Pseudoazurin is a small copper protein that carries electrons in bacteria, and the target here came from Rhodobacterales. The site, approached by a 123-residue nanobody, consisted of β-strands and their neighbouring loops.

Target sequence: MIRTMSKREFIAASAALTGSLLMSNTAVASTKYEILMLNKDPDNSKNKMIFSPRLLKVQVGDEVSFVPTDKGHNSEIIKGMLPAGAEKWKGKINKQVDVVFDTPGFYGYQCKPHANMGMIGMIVVEGDGMLDNLEEAKSVKHRGKAKKAWKALWDEADAQGLTG

Starting nanobody: EVQLVESGGGLVQAGGSLRLSCAASGFPIRLYRMGWYRQAPGKQRVVVASIFVSGSTVYSNSVKGRFTISRDNAKNTVYLQMNSLKPEDTAVYYCAKTKRINFGILPPSDAYWGQGTQVTVSS

Predicted structure:
């Protein structure tokens, strides 16, 4: 079996072989993002229990940290909203979770205690095969205010051309 | 209104130290990546240091080990402690607020800037 290197594995291997180039900070390297877990939106105090940003487009090899900026929150993957072969996560309340994305596709996540209040988000990892889990991810049913929140989020992803 | 006011610059001999402050108003710094950038005469504004919401820090290679970025969320203020200063550190230093967390040499397009503070390091 011939295994193809992921974009991140290739970048890391190249960086190891050319360590001085990593010091330039101009190399094509993975990007780190932060998603904040908040009690309220700093730009609209009527929006409570949020991930900020709630829709994030990343590349294969990028890292996202879910930062417990306010207390009472976690980040965990939603069943059925994960590309095949990707590792799921389930963070503890008040704990930072760091996730590296190696598999293209749609990743739906939530704060478990506040999911029915609409505390949800999505990460879209661009790359070959990214649409493979689109229909499964869109088919997941939600409850409470999450129903409207997911509709709005899928509409936003469609508007950005992320869904094909 | 978002405002960033840098202070603490001045003239210092090589080998000396300065501490820059960036007083922020109009937003809580605890929710944003904050950074210091500098612009030498005739050159582009480039990154010096960033501090992430998580508390992680990143430094350009030219200042690593000599400069320390920190913040005080209660005072809504960001600091840059500059030690072992060299003439090549001479520049206007800018505090920045940004939503992007990518570390790169050039400033992100969504940055908000202060007016800057001059640091001059004499040989």
């Amino acid at each position: 079996m011939i295994r193809t290197m992921s974009k991140r594995e290739f970048i890391a291997a190249s960086a190891a072989l050319t360590g001085s180039l990593l010091m330039s900070n101009t190399a094509v390297a993975s990007t780190k993002y932060e998603i904040l877990m908040l009690n309220k939106d700093p730009d609209n105090s009527k929006n409570k229990m949020i991930f900020s940003p709630r829709l994030l487009k990343v590349q294969v090899g990028d890292e996202v940290s879910f930062v417990p900026t306010d207390k009472g929150h976690n980040s965990e993957i939603i069943k059925g909203m994960l590309p095949a072969g990707a590792e799921k996560w389930k963070g503890k309340i008040n704990k930072q979770v760091d996730v590296v994305f190696d598999t293209p596709g749609f990743y739906g996540y939530q704060c478990k205690p506040h999911a029915n209040m609409g505390m949800i988000g999505m990460i879209v990892v661009e790359g070959d095969g990214m649409l493979d889990n689109l229909e499964e991810a869109k088919s997941v049913k939600h409850r409470g205010k999450a129903k409207k929140a997911w509709k709005a989020l899928w509409d936003e992803a469609d508007a950005q051309g992320l869904t094909g | 209104e978002v405002q960033l006011v840098e202070s603490g610059g001045g003239l210092v001999q090589a080998g000396g130290s300065l501490r820059l402050s960036c007083a922020a108003s109009g937003f809580p710094i605890r929710l944003y990546r904050m950074g210091w950038y500098r612009q030498a005469p005739g050159k582009q504004r480039v990154v010096v240091a960033s501090i992430f919401v998580s508390g992680s820090t990143v430094y350009s290679n030219s200042v690593k080990g000599r400069f320390t970025i920190s913040r005080d969320n209660a005072k809504n203020t960001v600091y840059l402690q500059m030690n072992s200063l060299k003439p090549e550190d001479t520049a206007v230093y800018y505090c920045a607020k940004t939503k992007r967390i990518n570390f790169g040499i050039l400033p992100p397009s969504d940055a908000y800037w202060g007016q800057g503070t001059q640091v001059t390091v004499s040989s």

Residues are numbered sequentially along each chain, not by an antibody scheme. All structures and changes in binding came from computation, and none from measurement.

At the outset, the nanobody's CDR2 lay against target strand residues E34, L36 and V67. In CDR1, R30 formed a salt bridge with target D70, and L31 rested on target P42. Each step was made from, and compared with, the best design so far, called the reference.

## Step 1: L31Y

Predicted binding strength for the L31Y variant was higher than for the starting design. In CDR1, leucine had reached only target P42, whereas tyrosine also lay against target L38 and T69 and hydrogen-bonded to D70. A ring with a polar tip probably suited this mixed surface. The nanobody moved, gaining hydrogen bonds from R30 to the target T69 backbone and from Y32 to target D43. This variant became the reference.

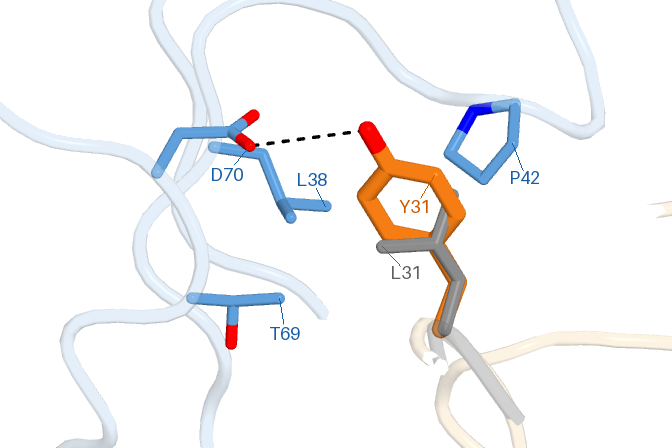
L31Y beside target L38, P42, T69 and D70, with the old side chain gray, the new one orange and target residues blue. These views use one predicted model apiece and draw its polar contacts as dashes; the discussion ignores those that don't recur across predictions.

## Step 2: F103G

The computed effect of F103G on binding was flat, and the reference stood. Neither phenylalanine nor glycine held a lasting contact from this CDR3 position, so the ring appeared dispensable, although the pose changed.

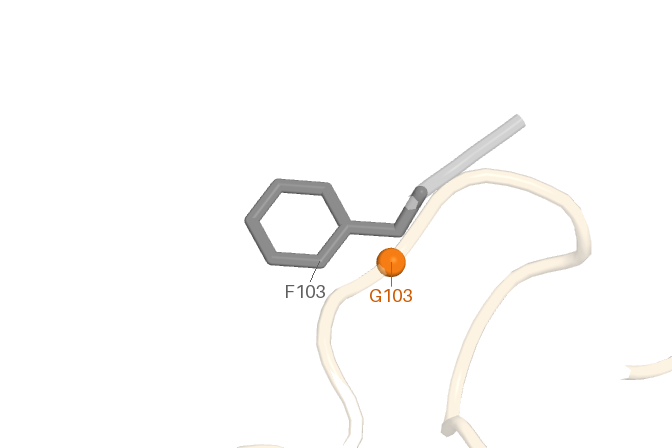
F103G, with no target residue near enough to draw.

## Step 3: V58E

Modelling placed V58E level with the reference, and it was not kept. In CDR2, valine had rested against target R3 and M5. Glutamate gave up those contacts in an altered pose, which suggested that they contributed little.

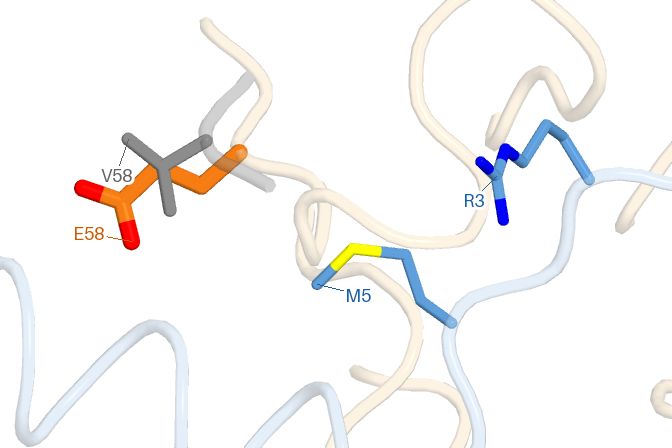
V58E with target R3 and M5.

## Step 4: S54Y

The S54Y variant was expected to bind far less avidly than the reference. This CDR2 serine had hydrogen-bonded to target E34 through both backbone and side chain while sitting against target V67. With tyrosine, no reliable complex emerged, plausibly because the ring was too large for that close fit.

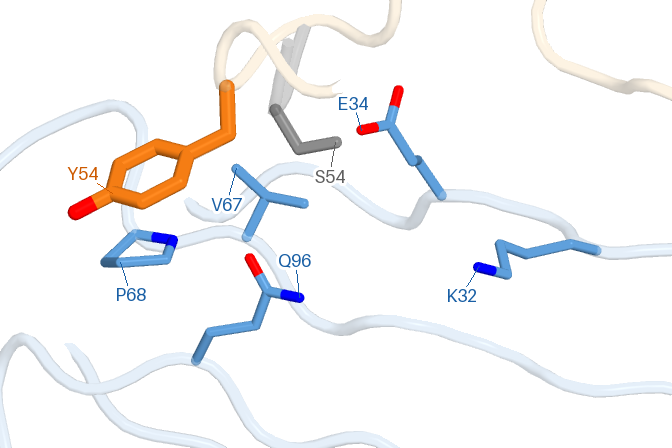
S54Y among target K32, E34, V67, P68 and Q96.

## Step 5: V58L

V58L had no appreciable effect on predicted binding and was set aside. Leucine met target R3 and M5 as valine had, so the larger hydrocarbon found no new partner.

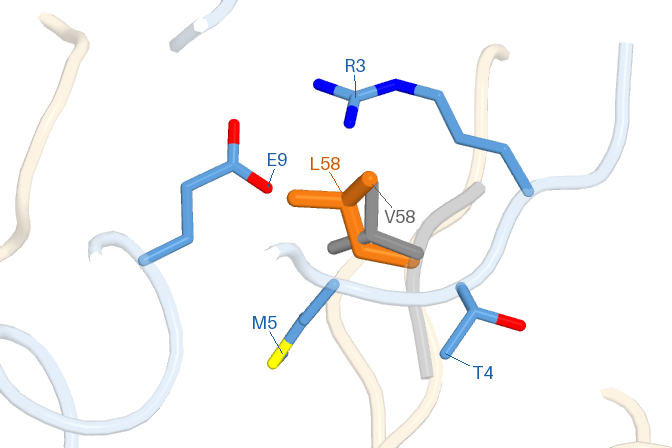
V58L with target R3, T4, M5 and E9.

## Step 6: S50F, S54M and I101N

Binding with S50F, S54M and I101N was modelled as far weaker than for the reference. In CDR2, S50 had grazed target M5 and S54 had bonded to target E34. In CDR3, I101 had lain against target P42 and S52, with a backbone hydrogen bond to D43. The variant could not be placed with confidence. Losing the S54 hydroxyl was a plausible cause, but no replacement was isolated.

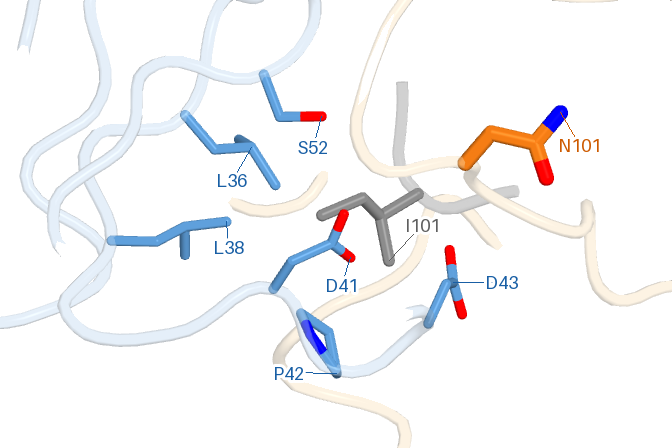
I101N laid onto the earlier pose, near target L36, L38, P42, D43 and S52.

## Step 7: Y31L, Y32R and I105N

Computed against the reference, Y31L, Y32R and I105N were negative for binding. Arginine turned the hydrogen bond with target D43 into a salt bridge, but leucine kept only target P42. In CDR3, position 105 traded packing against target A12 for a faint contact with target T31. As the nanobody moved, its R30 lost target T69 and D70. The losses in CDR1 may have outweighed the new charge pair.

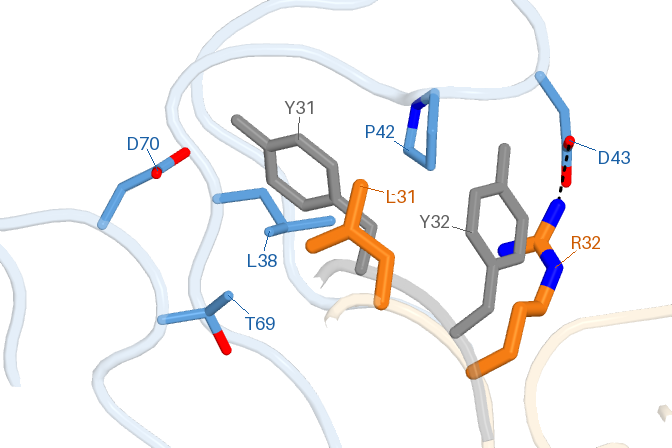
Y31L and Y32R with target L38, P42, D43, T69 and D70.

## Step 8: Y59F

The prediction put Y59F on a par with the reference, which was retained. The CDR2 tyrosine had leaned on target I2 and paired its backbone with those of target R3 and M5. Phenylalanine, in a changed pose, kept none of this, again suggesting that the target's N-terminal segment mattered little.

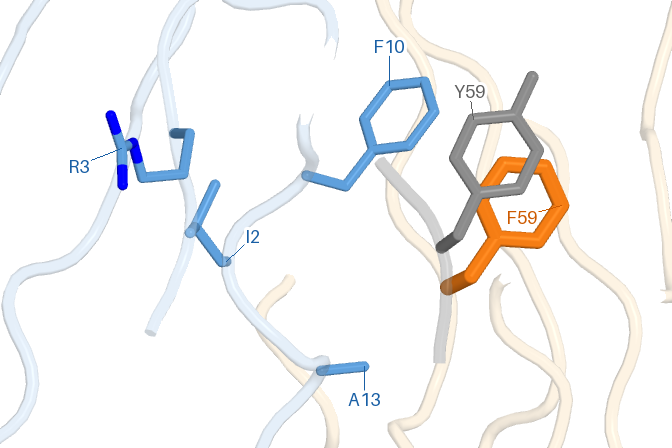
Y59F with target I2, R3, F10 and A13.

## Step 9: Y32H, S56G and T57S

The variant carrying Y32H, S56G and T57S was predicted to bind far less avidly. Y32 had bonded to target D43, while in CDR2, S56 had brushed target M1 and T57 had made backbone hydrogen bonds with target M1 and R3. No dependable pose remained to explain the result, though glycine may have loosened CDR2.

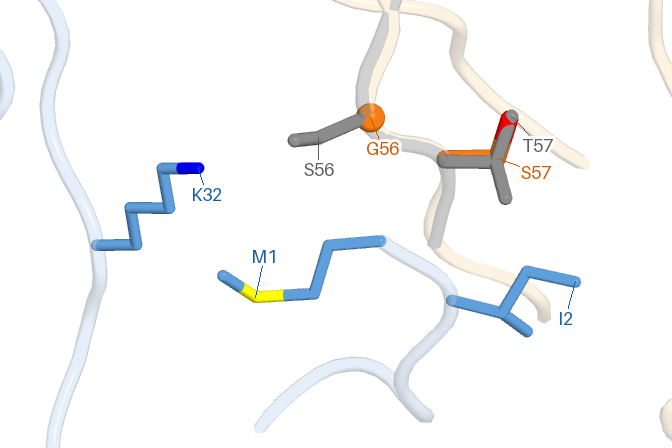
T57S and S56G laid onto the earlier pose, with target M1, I2 and K32.

## Step 10: S54I

S54I greatly weakened predicted binding. Isoleucine, branched and lacking a hydroxyl, could not reproduce serine's side-chain bond to target E34, and no convincing complex formed. As with tyrosine, a small polar residue seemed the better fit.

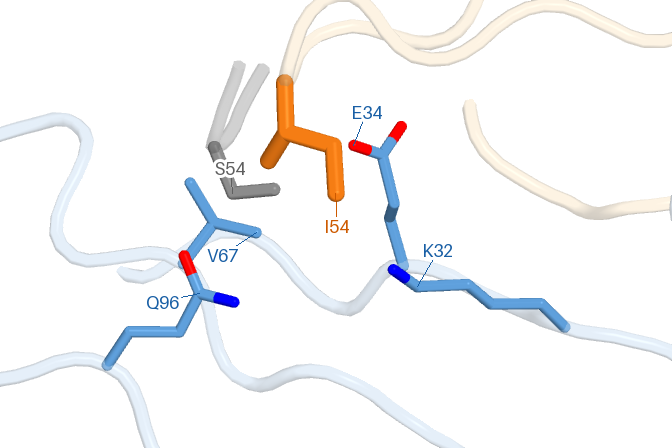
S54I among target K32, E34, V67 and Q96.

## Step 11: T98D, F103G and I105P

With T98D, F103G and I105P, all in CDR3, computed binding strength was higher, and the variant became the reference. Position 98 had no persistent partner before or after, G103 lightly touched target K32 and Y33, and proline gave up isoleucine's contact with target A12. These contacts did not explain the gain. The pose changed, and glycine and proline may have reshaped the loop, though F103G alone had been neutral.

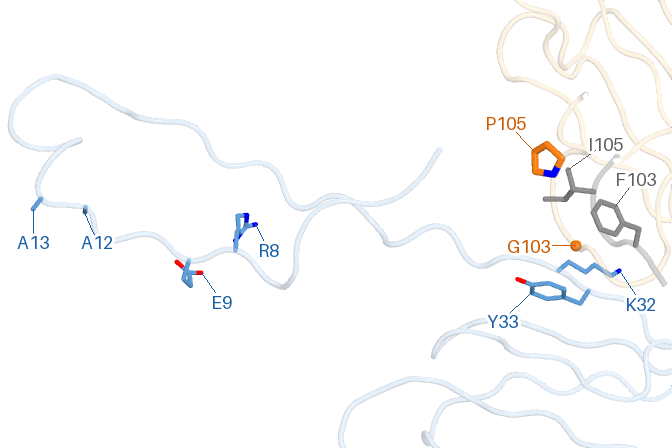
I105P and F103G with target R8, E9, A12, A13, K32 and Y33.

## Step 12: G104A

The computed outcome of G104A was negative for binding. Glycine had skimmed target T31 and K32, and alanine lost that approach as the nanobody moved. The methyl group may have obstructed it or restricted the CDR3 backbone.

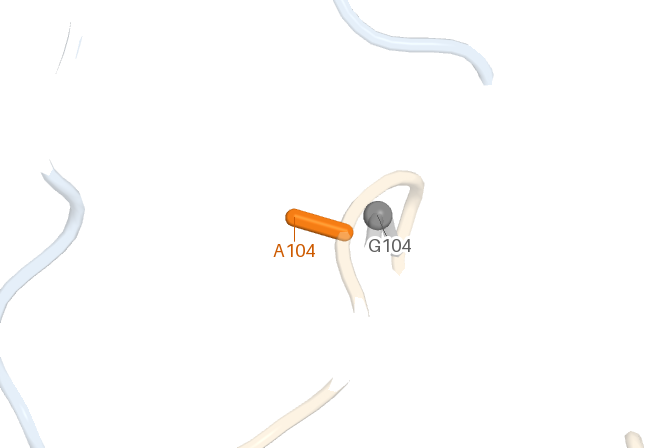
G104A, with no target residue within drawing range.

## Step 13: Y31T, S54N and I101Y

Modelling ranked Y31T, S54N and I101Y together far below the reference. Threonine only brushed target L36, P42 and T69, where tyrosine had packed firmly. Asparagine kept the backbone bond to target E34 and contact with V67, but exchanged the other E34 bond for one to target Q96. In the altered pose, Y101 settled against target P53 and L56, where isoleucine had merely grazed P53, and the nanobody's V53 gained packing against E34. These additions apparently failed to offset the losses.

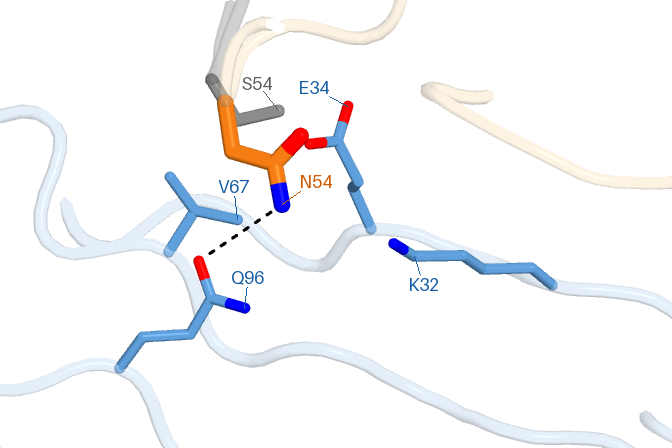
S54N among target K32, E34, V67 and Q96.

## Step 14: V53I

The V53I variant was expected to bind less avidly than the reference. Both CDR2 residues made a backbone hydrogen bond to target E34 and rested on target L36, so the contacts offered no explanation. A change in pose hinted that the extra carbon fitted poorly.

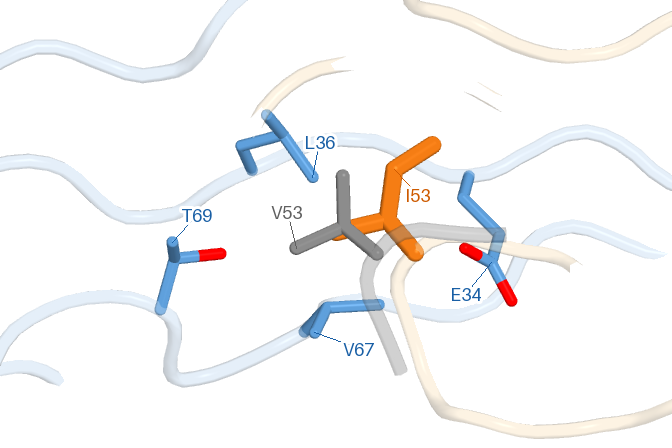
V53I with target E34, L36, V67 and T69.

## Step 15: S56D, R100L and G103D

Together, S56D, R100L and G103D weakened modelled binding. Where serine had skimmed target K32 and E34, D56 formed a salt bridge with K32 and both packed against and hydrogen-bonded to target M1. In CDR3, the previously unengaged position 100 reached target L36 and S52, while D103 lost glycine's light contacts. The repositioned nanobody also gained contacts with the target's N-terminal segment through V47 and T57. These gains left the decline unexplained, although losing a flexible glycine may have contributed.

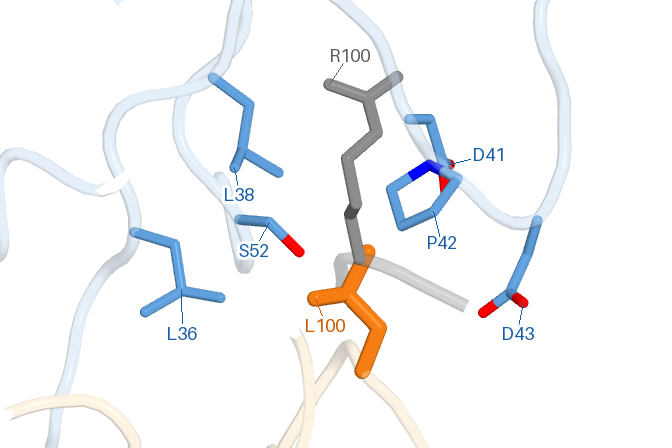
R100L near target L36, L38, P42, D43 and S52.

## Step 16: Y32F, F52M and S54D

Predicted binding strength with Y32F, F52M and S54D was lower than for the reference. Phenylalanine lost the hydrogen bond to target D43, while M52 in CDR2 preserved packing against target E34. D54 kept the backbone bond and V67 contact, bonded to target Q96 and formed a salt bridge with target K32, but placed its charge near the target's E34 and D98. Repulsion and the missing hydroxyls may have outweighed the gains, which included Y31 bonding to target D70 and V53 meeting target E34.

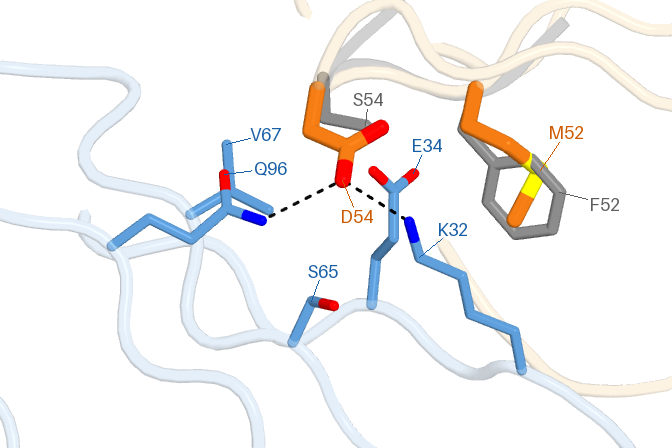
S54D and F52M with target K32, E34, S65, V67 and Q96.

## Step 17: V58E

Computed against the current reference, V58E was positive for binding and was carried forward. Valine by now had no stable partner, whereas glutamate, in an adjusted pose, just reached target K32. Charge attraction may have helped, though no salt bridge appeared. The same replacement had been neutral in step 3, so its value seemed to depend on the altered CDR3.

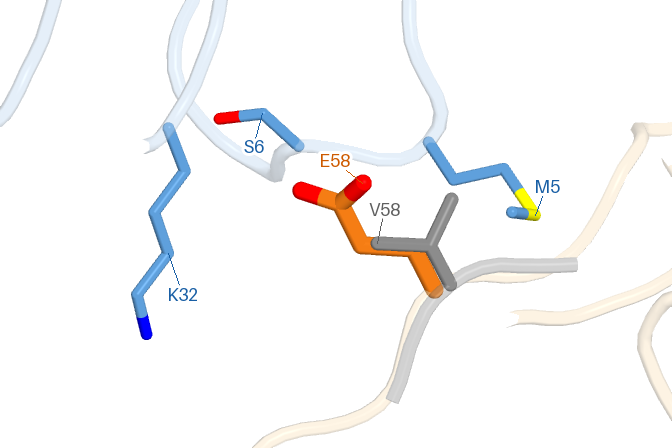
V58E with target M5, S6 and K32.

## The resulting interface

The best design carried L31Y, V58E, T98D, F103G and I105P. It had a confidently modelled interface and ranked far above the start in predicted binding.

Final nanobody: EVQLVESGGGLVQAGGSLRLSCAASGFPIRYYRMGWYRQAPGKQRVVVASIFVSGSTEYSNSVKGRFTISRDNAKNTVYLQMNSLKPEDTAVYYCAKDKRINGGPLPPSDAYWGQGTQVTVSS

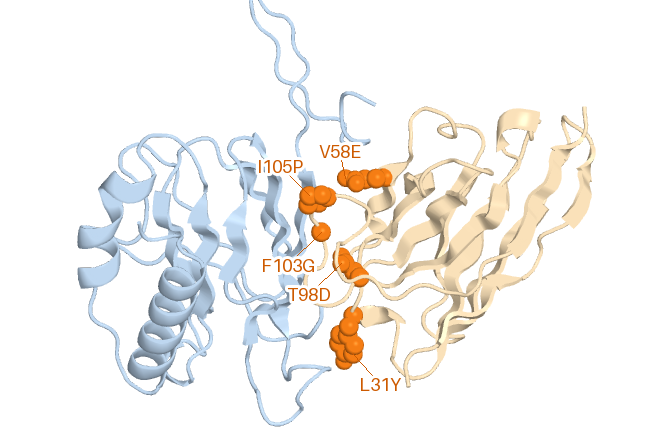
The final complex, with the target pale blue, the nanobody pale orange and side chains differing from the start as orange spheres.

The predictions favored a close fit of CDR2 around target E34, with F52 against it and both V53 and S54 hydrogen-bonded to it. Position 53 preferred valine to isoleucine, and position 54 appeared to need a small, neutral hydroxyl side chain, since every variant replacing that serine fared worse. In CDR1, they favored an aromatic Y31 across target L38, P42 and T69, flanked by a positive R30 for target D70 and a hydrogen-bonding Y32 for target D43.

The favored CDR3 carried D98, G103, G104 and P105. It laid I101 against target Y33 and paired the backbones of N102 and G104 with target E34 and K32. In that setting, glutamate was preferred at position 58, and S56 hydrogen-bonded to target K32. The predictions argued against bulk or negative charge at position 54, a smaller residue at 31 and even a methyl group at 104, and gave little reason to pursue the target's N-terminal segment.